Our target is a DUF3168 domain-containing protein from Mycobacterium, or possibly one domain of it: MTAELLDQDATDAERLIIAWLGPLEYRLATERKSGDPLPMVIVNEITATEDSQQISAYPVVSLHILAATVAEVKTAASRVHRRMLLLARDPLQDIVLSDDSTMSIEWLETLERPHAEYYSDTVKQRIGRYEMGVPFTDTEGE

We start from this antibody Fv: VH: QVQLLESGAELARPGASVKLSCKASGYIFTLFLMQWVRQRPGQGLEWIGAIEPGEGDARYSQKFKGKATLTADTSSSTASMQLSSLASEDSAVYYCARIGIKEHYWGQGTSVTVSS VL: DIQMTQSPSSLSASLGGKVTITCKANQDIYKYIAWYQHKPGKGPRLLIYYADRLKSGISSRFSGSGSGRDYSFSISNLEPEDAATYYCLQHLNDSLTFGGGTKLEIK

The predicted pose of the binder on its target:
């Protein structure tokens, strides 16, 4: 099992990032359910804009990295961020999604490096935010 | 192909130190923890510790704190373990490993023999 | 710390038979457990991952099951090559815990 890829209700941007992070073998999802084991990474598209010519979309994804201890969340955040930077360096590669389709992005930039944010007394969190340019694939001539 | 290539056998005297190495290839070294495990003759597998190579952060089993020191050199994709104050009970085969959920990779093991 | 109690410590069994080995954790490990075969002079060989998933290229005579704290591993239709020591490994967090091992002898 590509580790914990739970993306059935995900947006295309969320599915792409979940697939990209798959080799790290963390639990990946768009939400945390009660009792879900740690560590895990929650991937959420929090906004998207489009250029005025409708050539590209600019989704922003928020990565919520959760673990039981400070040391573990720092380790996971470092691995996740380093993996995201690899995508930024080589953005036009084809990424195979869970349904065997492929997708690519035009660019990726870090908006916020993973940083500590409170989640609960027992769960440690770091959040990173990334913006990407994604070419339109579903409509023409709007 | 992922490969973990460990250094050669070591023969040491009591009280000495040795440094074992594990060269990783076939994957991005800084994305995964490197684990260290030993097996003494006739004994089970024992976890020694792990290192996160990107930041150089190491964790140790309580038994091996002060005995083992883990480091990583990202330019050569090599994890290393120094064993100090060697005693006869440190004679063992030492493994490096990368352990995920599905992806498990082990080195061939390095024999360390401590004798007077 | 997560502790793993593996039983039994040794087994003798006949060719063609079946054996079952168990591991119990002192807390829920959410199926983050693997089963290894280890023979002298060789590195550990992964058989089962995520409690019940068969590693590619491993015989279906090997199987695993369990959840929560309680996990089992079985070998059916025993062959002479199955003589080895078997370990469970929990890897829920960034640290590892091996079970004590089970030495299997084939009579």
């Amino acid at each position: 099992m590509t580790a914990e890829l739970l993306d059935q209700d995900a947006t295309d941007a969320e599915r792409l990032i979940i697939a990209w992070l798959g080799p790290l073998e963390y639990r990946l999802a768009t939400e945390r359910k009660s009792g879900d084991p740690l560590p895990m990474v929650i991937v959420n598209e929090i906004t998207a804009t489009e250029d005025s010519q409708q050539i590209s979309a600019y989704p922003v994804v928020s990565l919520h990295i959760l673990a039981a201890t400070v040391a573990e969340v720092k380790t996971a955040a470092s691995r996740v961020h380093r993996r995201m930077l690899l995508l930024a360096r080589d953005p036009l590669q084809d990424i195979v999604l869970s349904d065997d389709s492929t997708m690519s992005i035009e660019w990726l930039e870090t908006l916020e490096r993973p940083h500590a944010e409170y989640y609960s007394d027992t769960v440690k969190q770091r959040i990173g935010r990334y913006e990407m340019g994604v070419p339109f694939t579903d409509t023409e001539g709007e | 192909q992922v490969q973990l290539l460990e250094s050669g056998a070591e023969l040491a005297r009591p009280g000495a130190s040795v440094k074992l190495s594990c060269k990783a290839s076939g994957y991005i070294f800084t994305l995964f923890l490197m684990q260290w495990v030993r097996q003494r003759p006739g004994q089970g597998l024992e976890w020694i510790g792990a290192i996160e190579p990107g930041e150089g952060d190491a964790r140790y089993s309580q038994k091996f704190k002060g005995k083992a020191t883990l480091t990583a050199d990202t330019s050569s994709s090599t994890a290393s373990m120094q064993l100090s104050s060697l005693a006869s009970e440190d004679s063992a085969v030492y493994y490096c490993a990368r352990i995920g959920i599905k992806e498990h990779y082990w080195g061939q093991g390095t024999s360390v023999t401590v004798s007077s | 710390d997560i502790q793993m109690t593996q039983s039994p410590s040794s087994l003798s069994a006949s060719l063609g038979g079946k054996v079952t080995i168990t591991c119990k954790a002192n807390q829920d490990i959410y199926k983050y457990i693997a089963w290894y075969q280890h023979k002298p002079g060789k590195g550990p060989r992964l058989l089962i991952y995520y409690a019940d998933r068969l590693k590619s290229g491993i015989s279906s005579r090997f199987s695993g099951s369990g959840s929560g704290r309680d996990y089992s591993f079985s070998i059916s239709n025993l062959e002479p090559e199955d003589a080895a020591t078997y370990y469970c490994l929990q890897h829920l967090n960034d640290s590892l815990t091996f079970g004590g091992g089970t030495k299997l002898e084939i009579k």

The site has a helical face, including Thr75, Arg79, Arg82 and Leu86, and nearby loops carrying Met1, Glu25 and Pro37. Heavy CDR1 and CDR2 lie on the helical face, heavy CDR3 meets Glu25, and the light chain reaches Met1 and Pro37. I'll call antibody residues heavy or light, numbered sequentially along each chain. Every structure here comes from a model, and every effect on binding is calculated from it rather than measured.

We begin with light Tyr32→His + light Leu92→Tyr, and predicted binding is reduced. The original side chains only brush the target, light Tyr32 at Glu4, Arg27 and Pro37, and light Leu92 at Leu38. The variant docks differently: its histidine grazes target Pro91, Glu106 and Trp107, and its new tyrosine hydrogen-bonds to the backbone of target Arg89. A new hydrogen bond need not mean progress when the whole antibody has moved. The starting design remains the current lead.

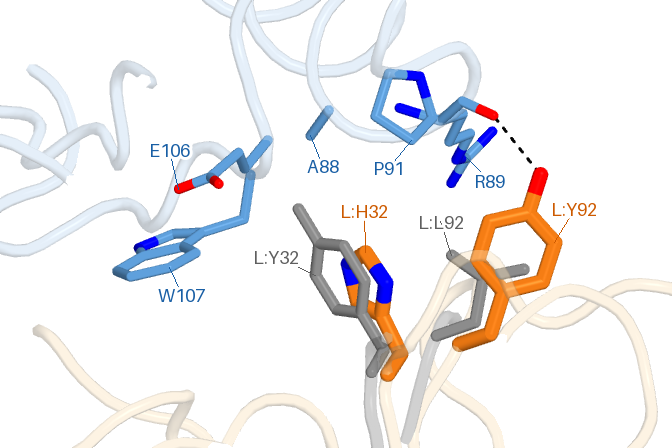
Light Tyr32→His + light Leu92→Tyr are overlaid near target Arg89, Pro91 and Trp107, with old side chains gray, new ones orange and target residues blue. Each close-up shows one of several predicted models, with close polar atoms joined by dashes; only those that persist from model to model count as bonds in the text.

Next comes heavy Lys102→Glu + light His91→Asn, which ranks far lower. Heavy Lys102 makes a backbone hydrogen bond to target Glu25, while light His91 has no lasting contact. The model cannot place the variant reliably. A negative charge beside Glu25 could be repelled, but we can't separate the two mutations.

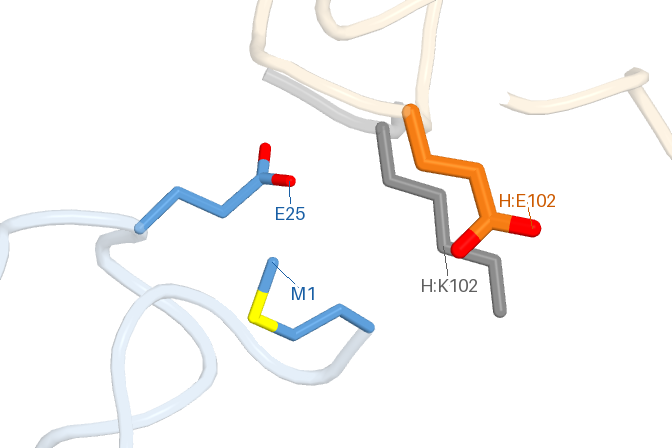
Heavy Lys102→Glu is laid onto the earlier pose, beside target Met1 and Glu25.

Heavy Phe32→Leu is strongly disfavored by the calculation. The phenylalanine rests against target Pro23, and with leucine no dependable complex emerges. Aromatic rings sit well against proline and can also brace a loop, so being hydrophobic is apparently not enough here.

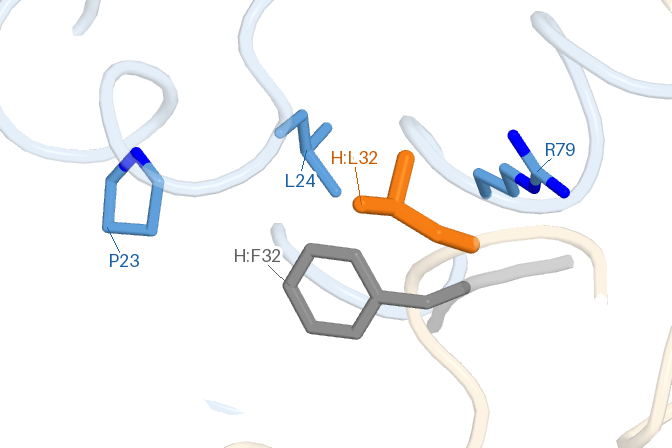
Heavy Phe32→Leu is shown with target Pro23, Leu24 and Arg79.

With heavy Gly100→Met, the antibody is much less likely to bind, by the model. This CDR3 glycine just skims target Glu25, and the variant's placement is uncertain. Perhaps there is no room for methionine, or the loop needs a backbone shape that glycine allows.

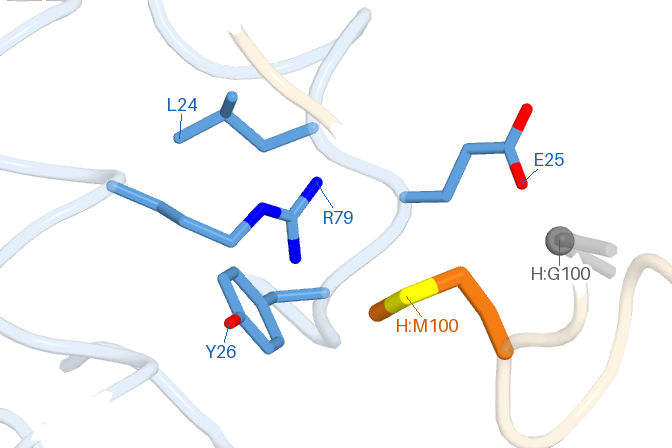
Heavy Gly100→Met appears among target Leu24, Glu25, Tyr26 and Arg79.

Now take heavy Phe32→Val + light Arg53→Tyr, which scores far below the current lead. The original residues lie against target Pro23 and Met1, respectively, and we have no trustworthy pose for their replacements. Given the leucine result, losing the heavy-chain ring could be enough, so the light tyrosine's effect is unknown.

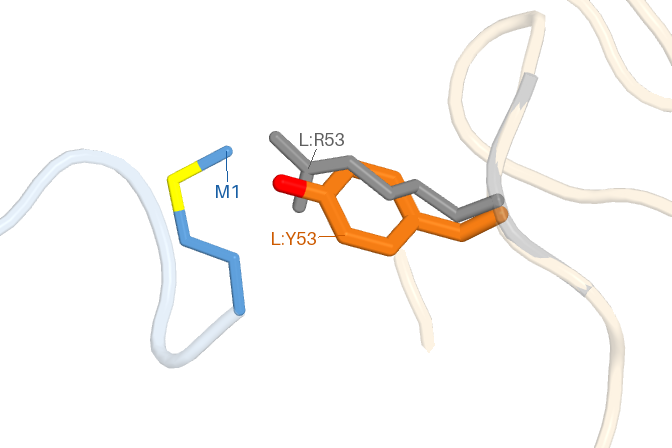
Light Arg53→Tyr is superimposed on the earlier pose, next to target Met1.

The next step is heavy Lys102→Ile + light Leu92→Pro, and predicted binding is greatly improved. Heavy Ile102 keeps the backbone hydrogen bond to target Glu25. The proline gives up a faint touch on target Leu38, and elsewhere heavy Leu31 picks up target Leu86. A branched, nonpolar side chain may suit the surface near target Met1 better than lysine does, though these modest contact changes don't explain so large a gain. Both mutations go into the current lead.

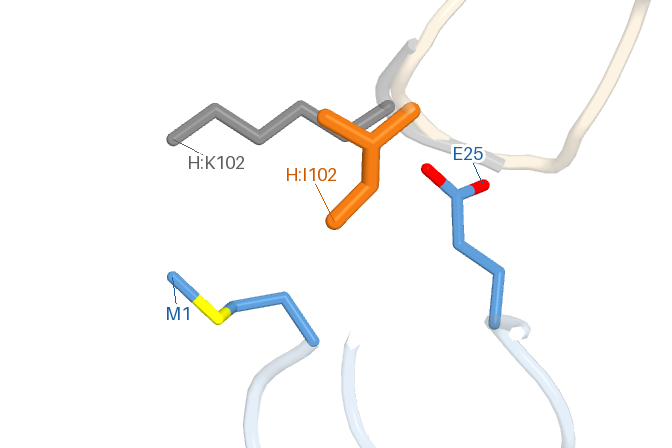
Heavy Lys102→Ile is drawn with target Met1 and Glu25.

From there, heavy Ile101→Gly ranks far lower. This isoleucine also bonds to target Glu25 through its backbone, and the variant finds no convincing position. Glycine could make the same bond in principle, but its flexibility probably leaves the loop less able to hold the necessary shape.

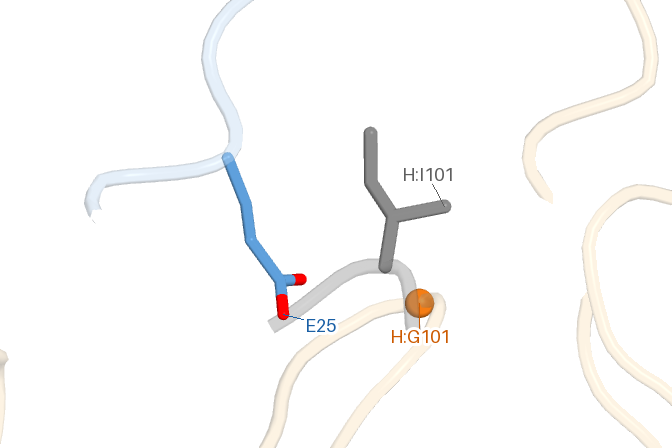
Heavy Ile101→Gly is laid onto the earlier pose at target Glu25.

Heavy Gly54→Phe + heavy Ile102→Lys sharply reduces predicted binding. Beforehand, the glycine grazes target Arg82 and the isoleucine's backbone bonds to target Glu25; afterward, the pose is too uncertain to read. Restoring lysine may undo the earlier gain, a bulky ring may crowd CDR2, or both.

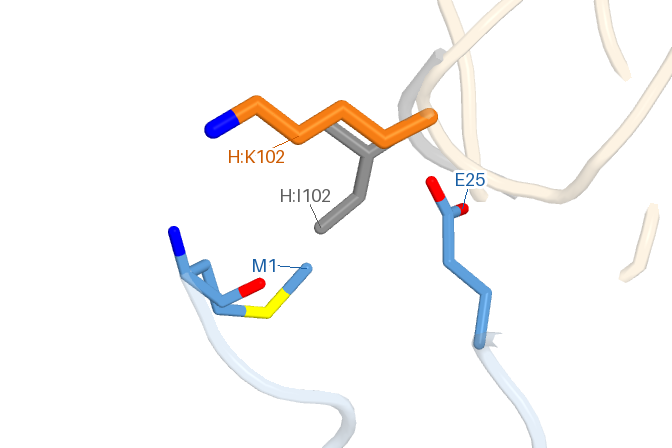
Heavy Ile102→Lys is shown beside target Met1 and Glu25.

On its own, heavy Glu55→Tyr scores far below the current lead. The glutamate forms a salt bridge with target Arg82. Tyrosine still lies against that arginine, but it brings no negative charge, and the antibody sits differently. That suggests this spot needs charge pairing more than surface contact.

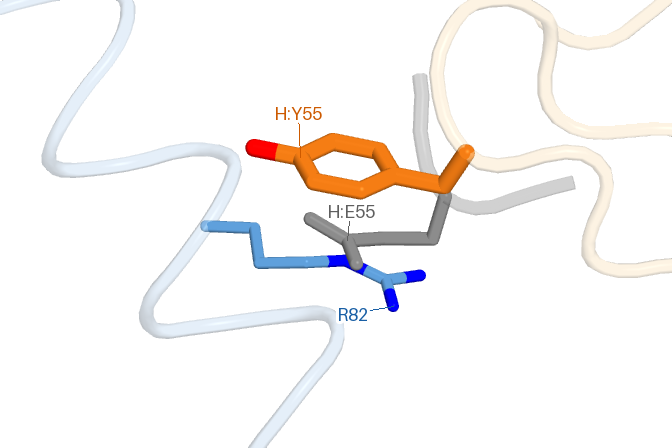
Heavy Glu55→Tyr is seen at target Arg82, with the old antibody laid onto the new pose.

Light Tyr30→Phe + light His91→Thr is favored by the calculation. Phenylalanine keeps a ring against target Pro37, so that contact doesn't need the hydroxyl. Neither residue at light 91 engages the target consistently, while heavy Thr30 gains a backbone hydrogen bond to target Arg82. A less polar ring or a small adjustment between the antibody chains could be responsible, and we can't credit either mutation alone. We carry both forward.

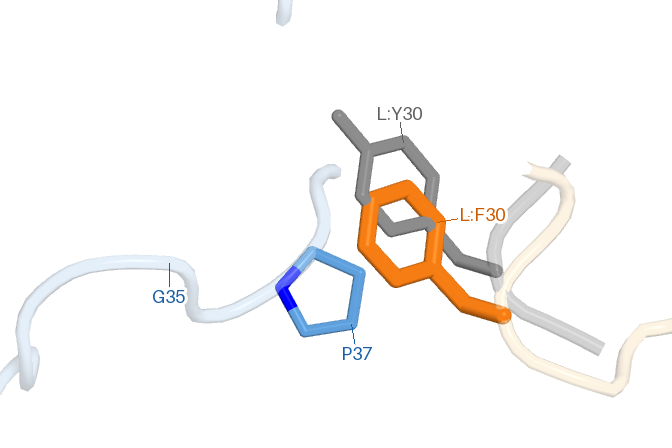
Light Tyr30→Phe appears with target Gly35 and Pro37.

Then light Pro92→Leu restores the original residue and ranks higher, becoming the current lead. Proline makes no persistent contact, whereas leucine lightly touches target Pro37, Leu38 and Pro39, and heavy Ile102 now reaches target Thr2. Leucine may offer more reach or a less constrained backbone. Notice what this implies: the earlier paired gain probably came from heavy Ile102, with the proline a passenger.

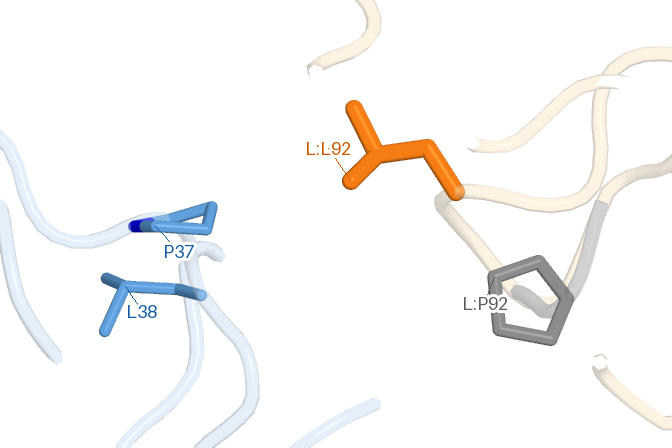
Light Pro92→Leu is seen near target Pro37 and Leu38, with the old antibody laid onto the new pose.

Heavy Leu31→Val + heavy Phe32→Ser makes binding much less likely, by the model. Heavy Leu31 lies across target Arg82, Arg83 and Leu86; remember that arginine's hydrocarbon stem can accept nonpolar packing. The shorter valine keeps the backbone hydrogen bond to target Arg79 but leans on target Pro23 instead. Serine only skims Arg79, where the ring also brushed Pro23. Heavy Glu52 loses a salt bridge to target Arg82, and heavy Ile102 stops packing against target Glu25. A close approach of like charges, light Asp94 and target Glu72, disappears too, evidently without compensating.

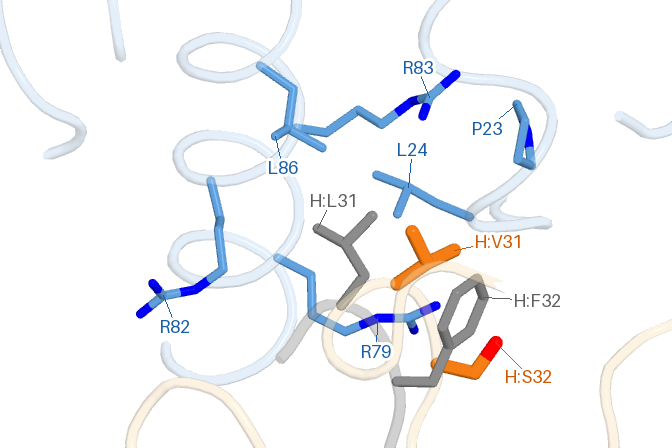
Heavy Leu31→Val + heavy Phe32→Ser are shown with target Pro23, Arg79, Arg82, Arg83 and Leu86.

For heavy Leu31→Gln + heavy Ile102→Glu, predicted binding is greatly reduced. The leucine covers the helical face and the isoleucine covers target Met1, Thr2 and Glu25, but their polar replacements yield no reliable complex. Lost nonpolar packing and repulsion from Glu25 are both plausible causes.

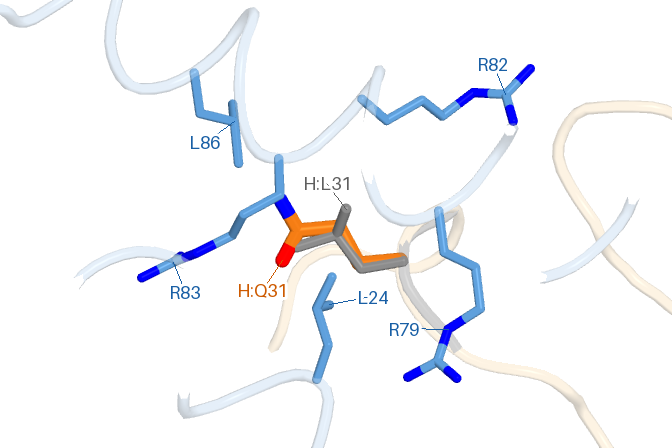
Heavy Leu31→Gln is laid onto the earlier pose, among target Leu24, Arg79, Arg82, Arg83 and Leu86.

Heavy Phe32→Leu, now tried on the current lead, again ranks far lower. Here either side chain only grazes target Pro23 and Arg79, so direct contact explains little. Look next door, though: heavy Leu31 gains target Leu24 but loses Arg82 and Leu86, and farther off heavy Ile102 loses target Thr2. The ring's main job may be to position other residues.

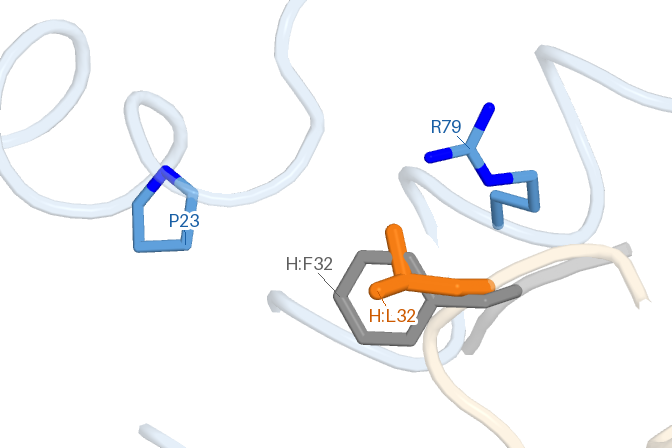
Heavy Phe32→Leu is drawn beside target Pro23 and Arg79.

Heavy Ile102→Thr + light Asp94→Ile is disfavored by the calculation. Threonine keeps the backbone bond to target Glu25 and adds another hydrogen bond to it, but gives up the packing against Met1, Thr2 and Glu25. Light Ile94 removes the like-charge pairing and rests on target Glu72 and Thr75. Meanwhile, heavy Glu55 gains a hydrogen bond to target Ser78, and heavy Glu52 loses its salt bridge to target Arg82. The losses seem to outweigh the gains, although light Ile94 alone remains untested.

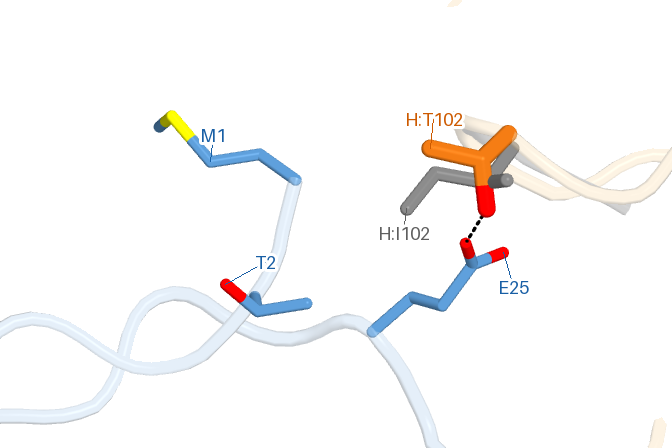
Heavy Ile102→Thr appears with target Met1, Thr2 and Glu25.

So the best design overall carries heavy Lys102→Ile + light Tyr30→Phe + light His91→Thr. It ranks far above the start, and its interface is predicted with confidence.

Here is its sequence: VH: QVQLLESGAELARPGASVKLSCKASGYIFTLFLMQWVRQRPGQGLEWIGAIEPGEGDARYSQKFKGKATLTADTSSSTASMQLSSLASEDSAVYYCARIGIIEHYWGQGTSVTVSS VL: DIQMTQSPSSLSASLGGKVTITCKANQDIFKYIAWYQHKPGKGPRLLIYYADRLKSGISSRFSGSGSGRDYSFSISNLEPEDAATYYCLQTLNDSLTFGGGTKLEIK

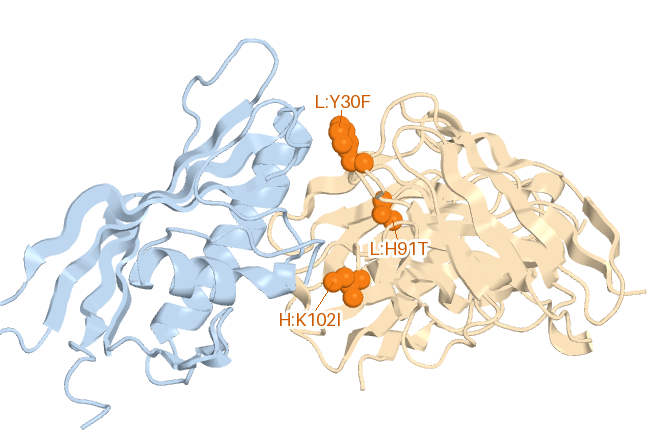
The whole complex shows the target in pale blue and the antibody in pale orange, with side chains that differ from the start as orange spheres.

What does this target want from a binder? On the helical face, the predictions favor leucine at heavy 31, spanning target Arg82, Arg83 and Leu86, with phenylalanine beside it at heavy 32. They also favor acidic side chains around target Arg82, at heavy 55 and probably heavy 52. At target Glu25, the preferred arrangement is a run of backbone hydrogen bonds from heavy 101 to 103, with glycine at heavy 100 and isoleucines at heavy 101 and 102. On the light chain, the best design puts aromatic rings at 30 and 32 against target Pro37, with threonine at 91 and leucine at 92, though light Phe30 and Thr91 are supported only as a pair.

The predictions argue against removing the ring at heavy 32, the charge at heavy 55 or the side chain at heavy 101, and against bulk at heavy 100 or proline at light 92. Polar or charged residues at heavy 31 and 102 also look unfavorable, although that evidence comes from paired mutations.